Side-chain requirements of a nanobody designed against SUMO

The target is the small ubiquitin-related modifier, SUMO: MSDQEAKPSTEDLGDKKEGEYIKLKVIGQDSSEIHFKVKMTTHLKKLKESYCQRQGVPMNSLRFLFEGQRIADNHTPKELGMEEEDVIEVYQEQTGGHSTI

The starting binder is a nanobody of 123 residues: QVQLQESGGGLVQPGGSLRLSCAASGFISDRRALNWVRQAPGEGREWVSSIRLADGTTYYADSVKGRFTIARDNVKNTLYLLMDSLKSDDTAVYYCARGRPSYLERVDFFANWGQGTQVTVSS

Folding the sequences together gives this model.
């Protein structure tokens, strides 16, 4: 895999229905950014899945935080009060519960 | 869409004072903070001051505490930075930006940056 990431990637995770979309910045511990366009009412599970797939890791290996609060799969940007260009931080899960990695 | 525009910069002598303004257009939720950030030539961005919109709480970097005052006029939707006792190392482009109280000094998390206004402190 070549090392060609010069700018943040953007993925559209909306349902294709009309509605308000916002851009969210997902920032990893290495300061890398991936941008997602999400509908305000769409569950953030898709964002978490897409990020994990892009990083090549299982869903349960990462935790996603907004303002220090863990983002559950069924949370939406609207109920969390997210706005354009808000930041989601990503960390490794802090547990010994997964013995195979 | 929130847009921010700074003004009020200029050339001053050491020990002088300036007031910067940041005019905001559009709605800004009271769950936000508004911030002043500066960037000196050849350097990274340095957080200067923030105001939490919900309750008006103010925060200052140690380098400006006691000399700078952040204030907001809710009627005019304008943020101010009152700068007293200016020193040559306060020379920088000053920006206002929208953030969140949970990310106060995290300038890489700020959004809706203005164009900046130059402050030059020189004898």
């Amino acid at each position: 895999m070549s090392d060609q990431e010069a700018k943040p990637s953007t993925e559209d995770l909306g349902d294709k229905k009309e509605g308000e979309y916002i851009k969210l910045k997902v920032i990893g511990q290495d300061s890398s950014e991936i941008h997602f366009k999400v509908k305000m009412t769409t569950h953030l599970k898709k964002l978490k899945e897409s990020y994990c797939q892009r990083q090549g890791v299982p869903m349960n290996s990462l935790r996603f935080l907004f303002e220090g609060q863990r983002i559950a799969d069924n949370h939406t940007p609207k109920e969390l009060g997210m706005e354009e260009e808000d930041v989601i931080e990503v960390y490794q899960e802090q547990t010994g519960g997964h013995s195979t990695i | 869409q929130v847009q921010l525009q700074e003004s009020g910069g200029g050339l001053v002598q050491p020990g002088g004072s300036l007031r910067l303004s940041c005019a905001a257009s559009g709605f800004i939720s009271d769950r936000r903070a508004l911030n002043w950030v500066r960037q000196a030539p050849g350097e990274g961005r340095e957080w200067v001051s923030s105001i939490r919109l919900a309750d008006g709480t103010t925060y200052y970097a140690d380098s400006v505490k006691g000399r700078f005052t952040i204030a907001r006029d809710n009627v005019k939707n304008t943020l101010y930075l009152l700068m007293d006792s200016l020193k040559s190392d306060d020379t920088a482009v000053y920006y206002c930006a929208r953030g969140r109280p949970s990310y106060l000094e995290r300038v890489d998390f700020f959004a809706n940056w203005g164009q900046g206004t130059q402050v030059t402190v020189s004898s």

The site on the target combines strand residues, including Lys25, Ile27, Ser31, Val87 and Glu89, with acidic loops comprising Phe66, Glu67 and the stretch from Gly81 to Asp86. The nanobody meets it with the loops CDR1 and CDR3. Numbering runs sequentially along each chain and follows no antibody scheme. All structures and changes in binding come from computational assessment of predicted interfaces, and none is measured. Each step compares one replacement in the binder with the incumbent, the best design up to that point.

The first step is R100N. In CDR3, Arg100 forms salt bridges with the target's Glu67 and Asp86, lies against Phe66 and Glu67, and hydrogen-bonds to the Gly81 backbone. Per the model, binding moves downward, and the starting design stays. The variant cannot be placed reliably, probably because a short, neutral amide cannot span the acidic loops.

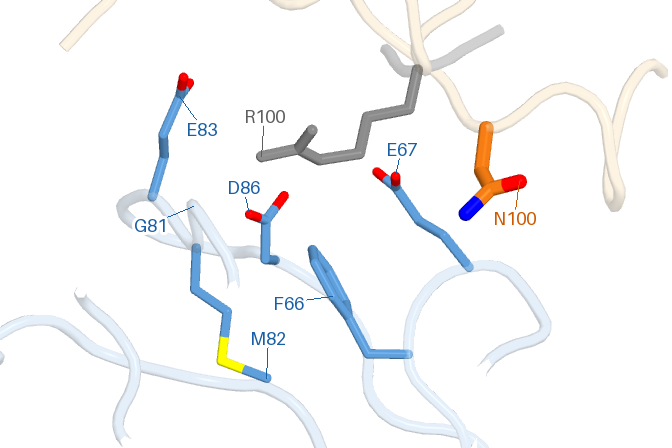
R100N beside target Phe66, Glu67, Gly81 and Asp86, with the old side chain in gray, the new in orange and target residues in blue. Throughout, dashed lines are the polar contacts of just the one model drawn; a bond that most other predictions lack is treated as absent in the text.

R106N replaces another CDR3 arginine, which pairs with the target's Glu89. Under this variant, interaction is predicted to be disfavoured, so Arg106 is kept. No dependable arrangement of the complex emerges, which suggests that the salt bridge helps to locate the loop on the strand.

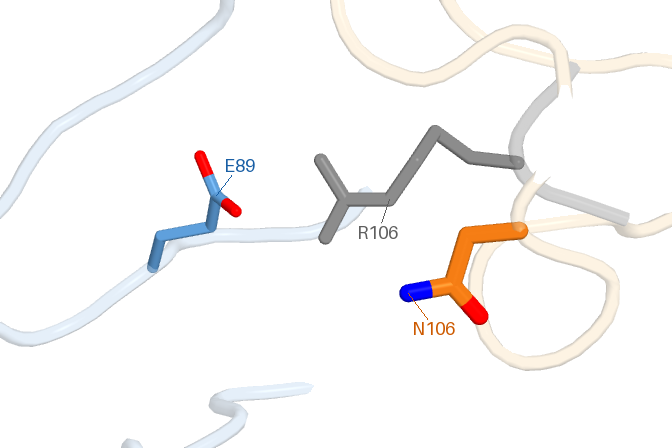
R106N with target Glu89.

F109L alters the CDR3 residue that rests on the target's Ile27, Val87 and Glu89. The computed effect on binding is detrimental, and Phe109 remains. The variant's position is uncertain, but leucine, although hydrophobic, presumably covers this patch less fully than a broad, flat ring.

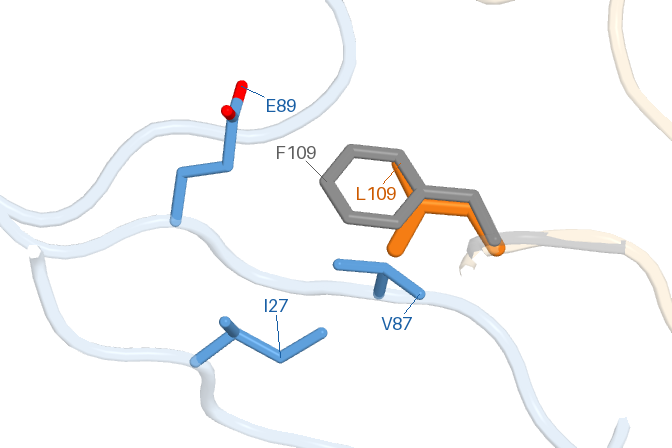
F109L laid onto the earlier design's pose, with target Ile27, Val87 and Glu89.

D108R reverses the charge of a CDR3 aspartate that only grazes the target's Lys25. The replacement makes the nanobody a better predicted binder, and the variant becomes the incumbent. Arg108 lies against target Ser31 and hydrogen-bonds to it. Meanwhile the binder's Tyr103 leaves Glu67, settles on Val87, and forms hydrogen bonds with Asp86 and the Val87 backbone. The gain may reflect the new contact, the shifted tyrosine or a charge better suited to an acidic site.

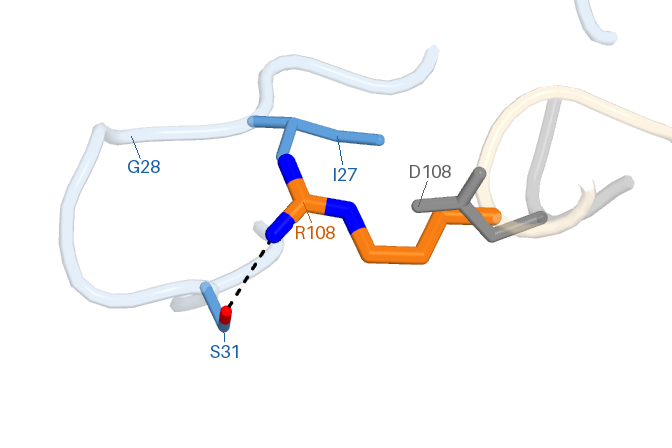
D108R with target Ile27, Gly28 and Ser31.

R108K then exchanges the arginine on target Ser31 for lysine. Modelled binding falls, and Arg108 is retained. Lys108 makes only glancing contact with the target's Ile27 and Ser31. Positive charge alone therefore seems insufficient, and the planar guanidinium group probably offers packing and hydrogen bonding that neither lysine nor aspartate reproduces.

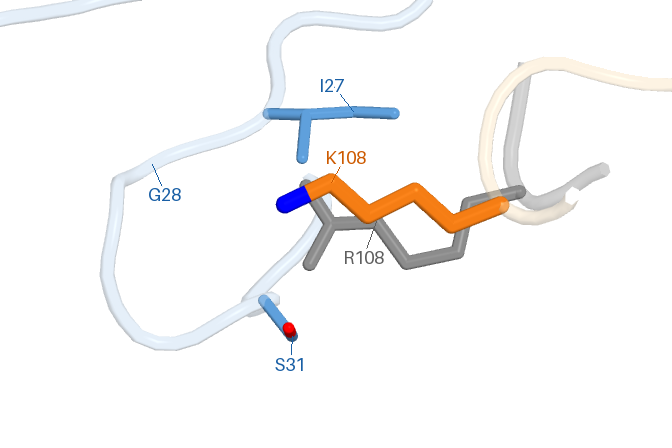
R108K with target Ile27, Gly28 and Ser31.

R100K applies the same exchange to Arg100, which keeps its original contacts and now also lies against the target's Asp86. Interaction is predicted to be strongly disfavoured, and the incumbent stands. Although the charge is preserved, the model finds no convincing placement. A single amino group apparently cannot engage Glu67, Asp86 and Gly81 together as arginine's several donors do.

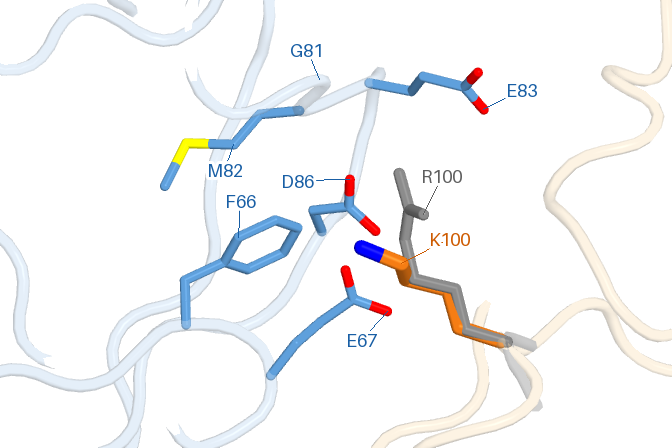
R100K laid onto the earlier design's pose, with target Phe66, Glu67, Gly81 and Asp86.

A111Q lengthens a CDR3 alanine that sits against the target's Glu85. The expected effect on binding is severely detrimental, so alanine stays. With no trustworthy structure of the variant, the reason is conjectural: a space that accepts a methyl group may be too small for glutamine.

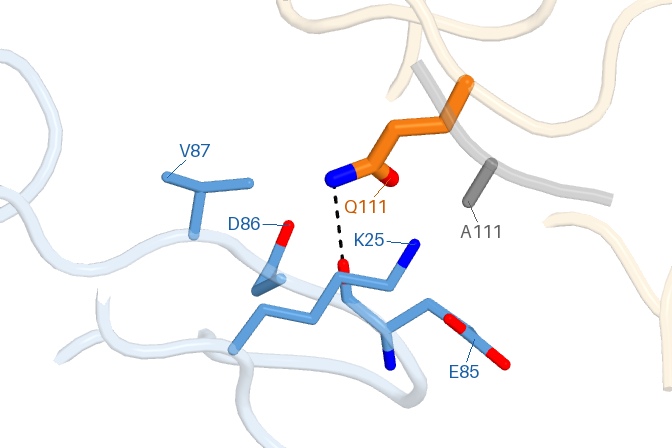
A111Q with target Lys25, Glu85, Asp86 and Val87.

In CDR1, S29I replaces a serine that lightly brushes the target's Glu83. The result is a much poorer binder in the prediction, and it is set aside. The model cannot settle on a bound arrangement. So faint an original contact does not explain so large a loss, though a bulky, branched side chain might disturb the loop.

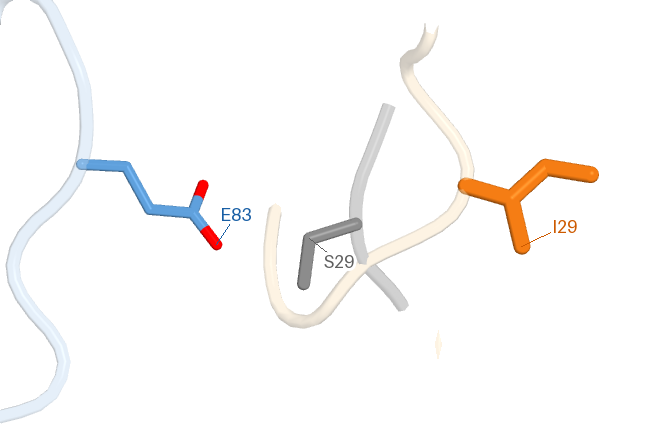
S29I laid onto the earlier design's pose, with target Glu83.

R100Y puts an aromatic ring where Arg100 bridges the target's Glu67 and Asp86 and leans on Phe66. According to the model, binding drops sharply, leaving the incumbent in place. The variant's geometry is unresolved. Tyrosine could in principle stack against Phe66, but that would probably not compensate for the missing salt bridges.

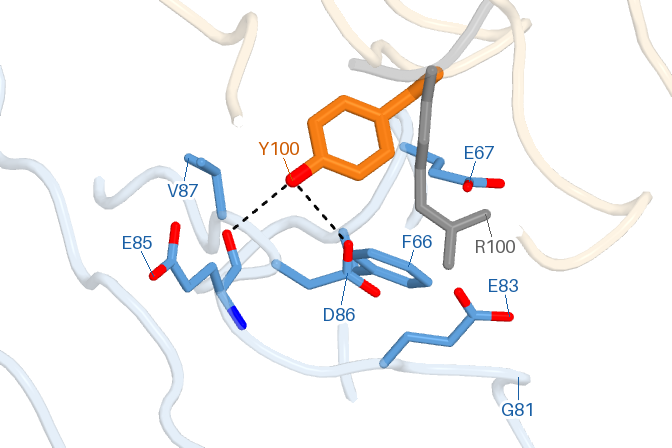
R100Y with target Phe66, Glu67, Gly81 and Asp86.

R31K changes a CDR1 arginine in marginal contact with the target's Leu80 and Gly81. Under this variant, interaction is predicted to be favoured, and the incumbent becomes R31K/D108R. Lys31 hydrogen-bonds to the Gly81 backbone and forms a salt bridge with target Glu83. Its compact amino group appears to fit an edge of the acidic loop where arginine is poorly engaged.

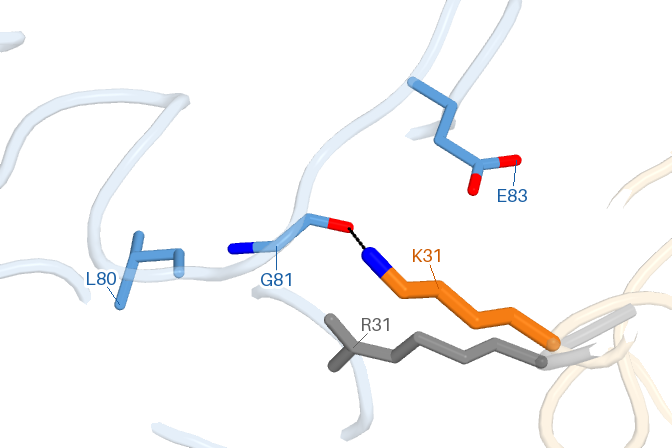
R31K with target Leu80, Gly81 and Glu83.

S102L replaces a CDR3 serine that touches the target's Glu67 and hydrogen-bonds to it. The computed effect is highly unfavourable, and Ser102 is kept. No reliable complex is obtained. Leucine has no hydroxyl to offer and would probably press nonpolar bulk against the carboxylate that the binder's Arg100 also uses.

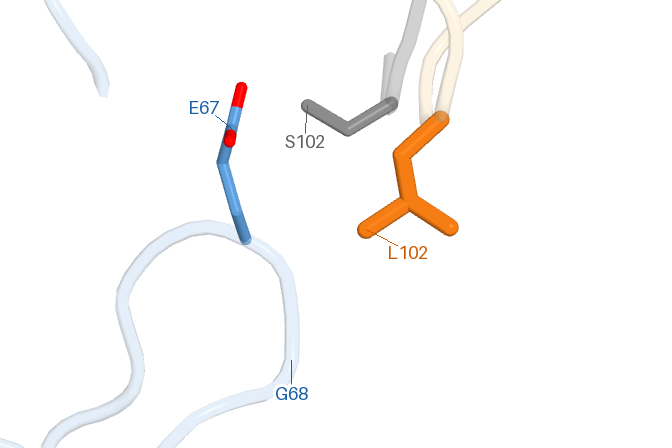
S102L with target Glu67 and Gly68.

S29T returns to the binder's Ser29, which in the present incumbent hydrogen-bonds to target Glu83. The replacement makes the nanobody a poorer predicted binder and is not carried forward. Thr29 scarcely reaches Glu83, and the binder's Lys31 loses its salt bridge to that residue. Threonine and isoleucine both branch at the beta carbon, so crowding near the backbone could account for both results.

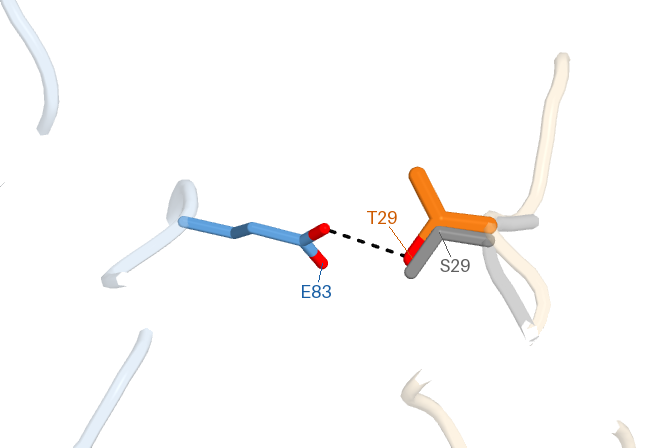
S29T with target Glu83.

R32Y acts on a CDR1 arginine that forms salt bridges with the target's Glu83 and Asp86 and a hydrogen bond with the Glu84 backbone. Modelled binding moves downward, so Arg32 remains. Tyr32 rests on both acidic side chains and hydrogen-bonds to Asp86, but cannot pair with their charges. In CDR3, Arg100 loses its packing against Asp86, while Tyr103 gives up its hydrogen bond to Asp86 and its packing on Val87 and bonds again to the Glu67 backbone. The cost thus seems to spread from one binder loop to the other.

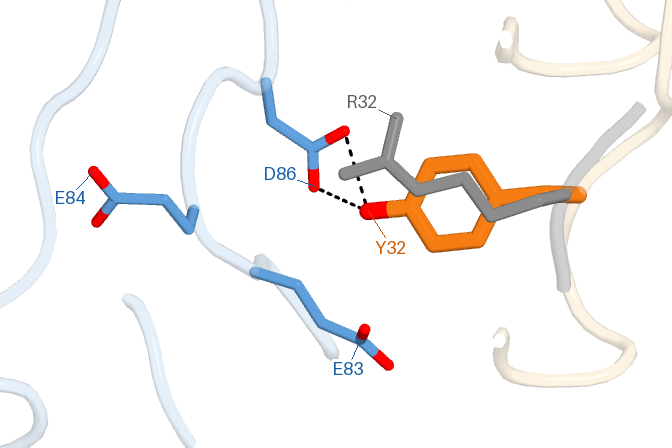
R32Y with target Glu83, Glu84 and Asp86.

R98N shortens an arginine at the base of CDR3. Paired with target Glu83 in the starting design, Arg98 by now holds only a hydrogen bond to the Glu84 backbone. Interaction is expected to be favoured, and R31K/R98N/D108R becomes the incumbent. Asn98 has no persistent contact with the target, and the binder's Arg32 loses its own bond to Glu84. However, Arg100 regains packing on target Phe66, which had lapsed, and the Phe109 backbone gains a hydrogen bond to target Lys25. The benefit is presumably indirect, with a smaller residue letting CDR3 seat more closely.

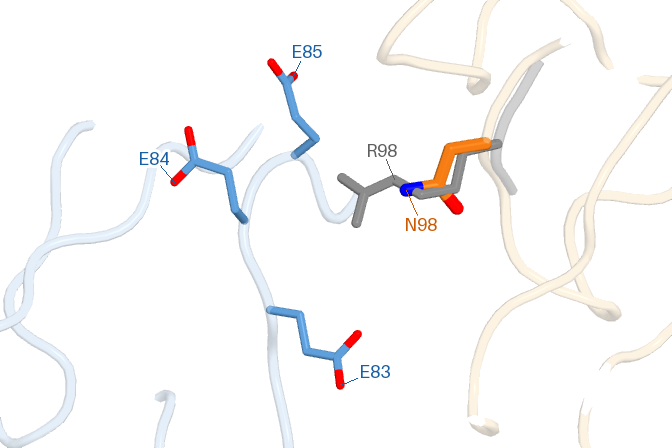
R98N with target Glu83, Glu84 and Glu85.

R100P introduces proline where Arg100 engages the target's Phe66, Glu67, Gly81 and Asp86. The predicted effect is strongly detrimental, and the incumbent is unchanged. As with asparagine, lysine and tyrosine, no credible placement is found. Proline may also distort the loop, but the absent guanidinium group is the simplest explanation common to all of them.

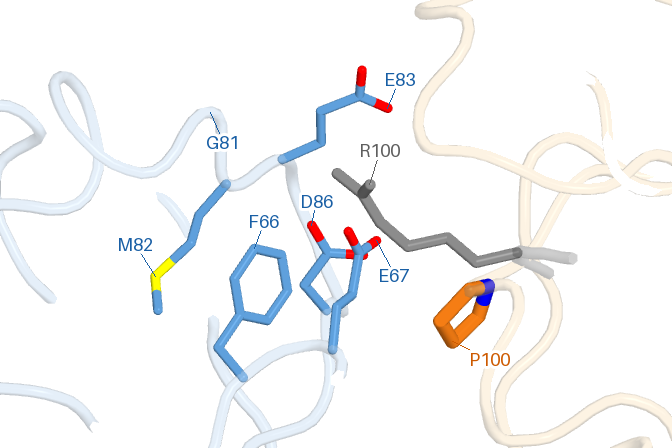
R100P with target Phe66, Glu67, Gly81 and Asp86.

R106L substitutes a hydrophobic side chain for the arginine paired with the target's Glu89. It makes the nanobody a far poorer binder in the model, and Arg106 stays. Leu106 finds no lasting partner. The binder's Arg100 also loses its packing on Phe66 and Asp86, and Tyr103 trades its hydrogen bond with Asp86 for one with the Glu67 backbone. Taken with R106N, this suggests that the Glu89 salt bridge steadies much of CDR3.

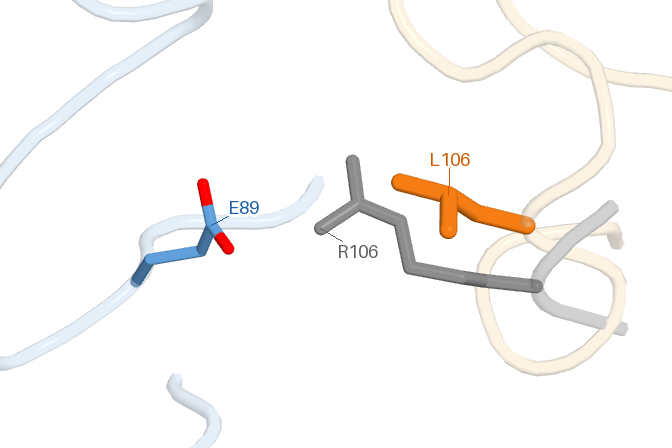
R106L with target Glu89.

The best design of the series is R31K/R98N/D108R, which has a confidently modelled interface and is predicted to bind far better than the start: QVQLQESGGGLVQPGGSLRLSCAASGFISDKRALNWVRQAPGEGREWVSSIRLADGTTYYADSVKGRFTIARDNVKNTLYLLMDSLKSDDTAVYYCANGRPSYLERVRFFANWGQGTQVTVSS

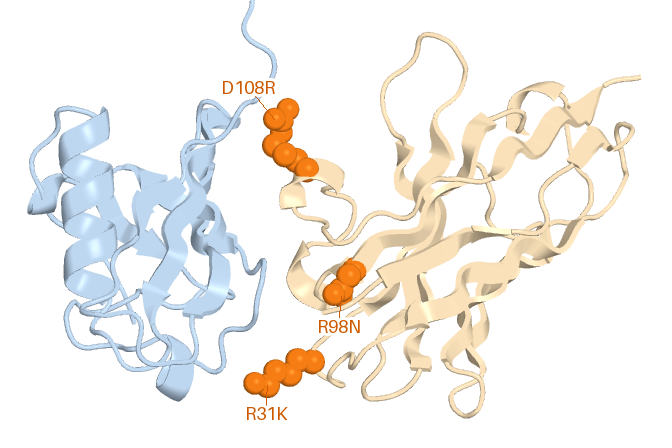
The whole final complex, with the target in pale blue, the binder in pale orange and the side chains of R31K/R98N/D108R as orange spheres.

Against this face of SUMO, the predictions favour precisely placed positive charges. The binder's Arg100 spans target Glu67 and Asp86, Arg32 joins Glu83 and Asp86, and Arg106 holds Glu89. Shape matters alongside charge, since arginine is preferred to lysine at binder positions 100 and 108, lysine to arginine at 31, and neutral asparagine to arginine at 98. Around these charges, the preferred binder has the aromatic Phe109 over target Ile27 and Val87, Tyr103 beside Asp86 and Val87, and the small Ser29, Ser102 and Ala111 against Glu83, Glu67 and Glu85 respectively. The predictions argue against enlarging those small residues, trading the Phe109 ring for leucine, neutralising the arginines at 32, 100 or 106, and treating lysine and arginine as interchangeable.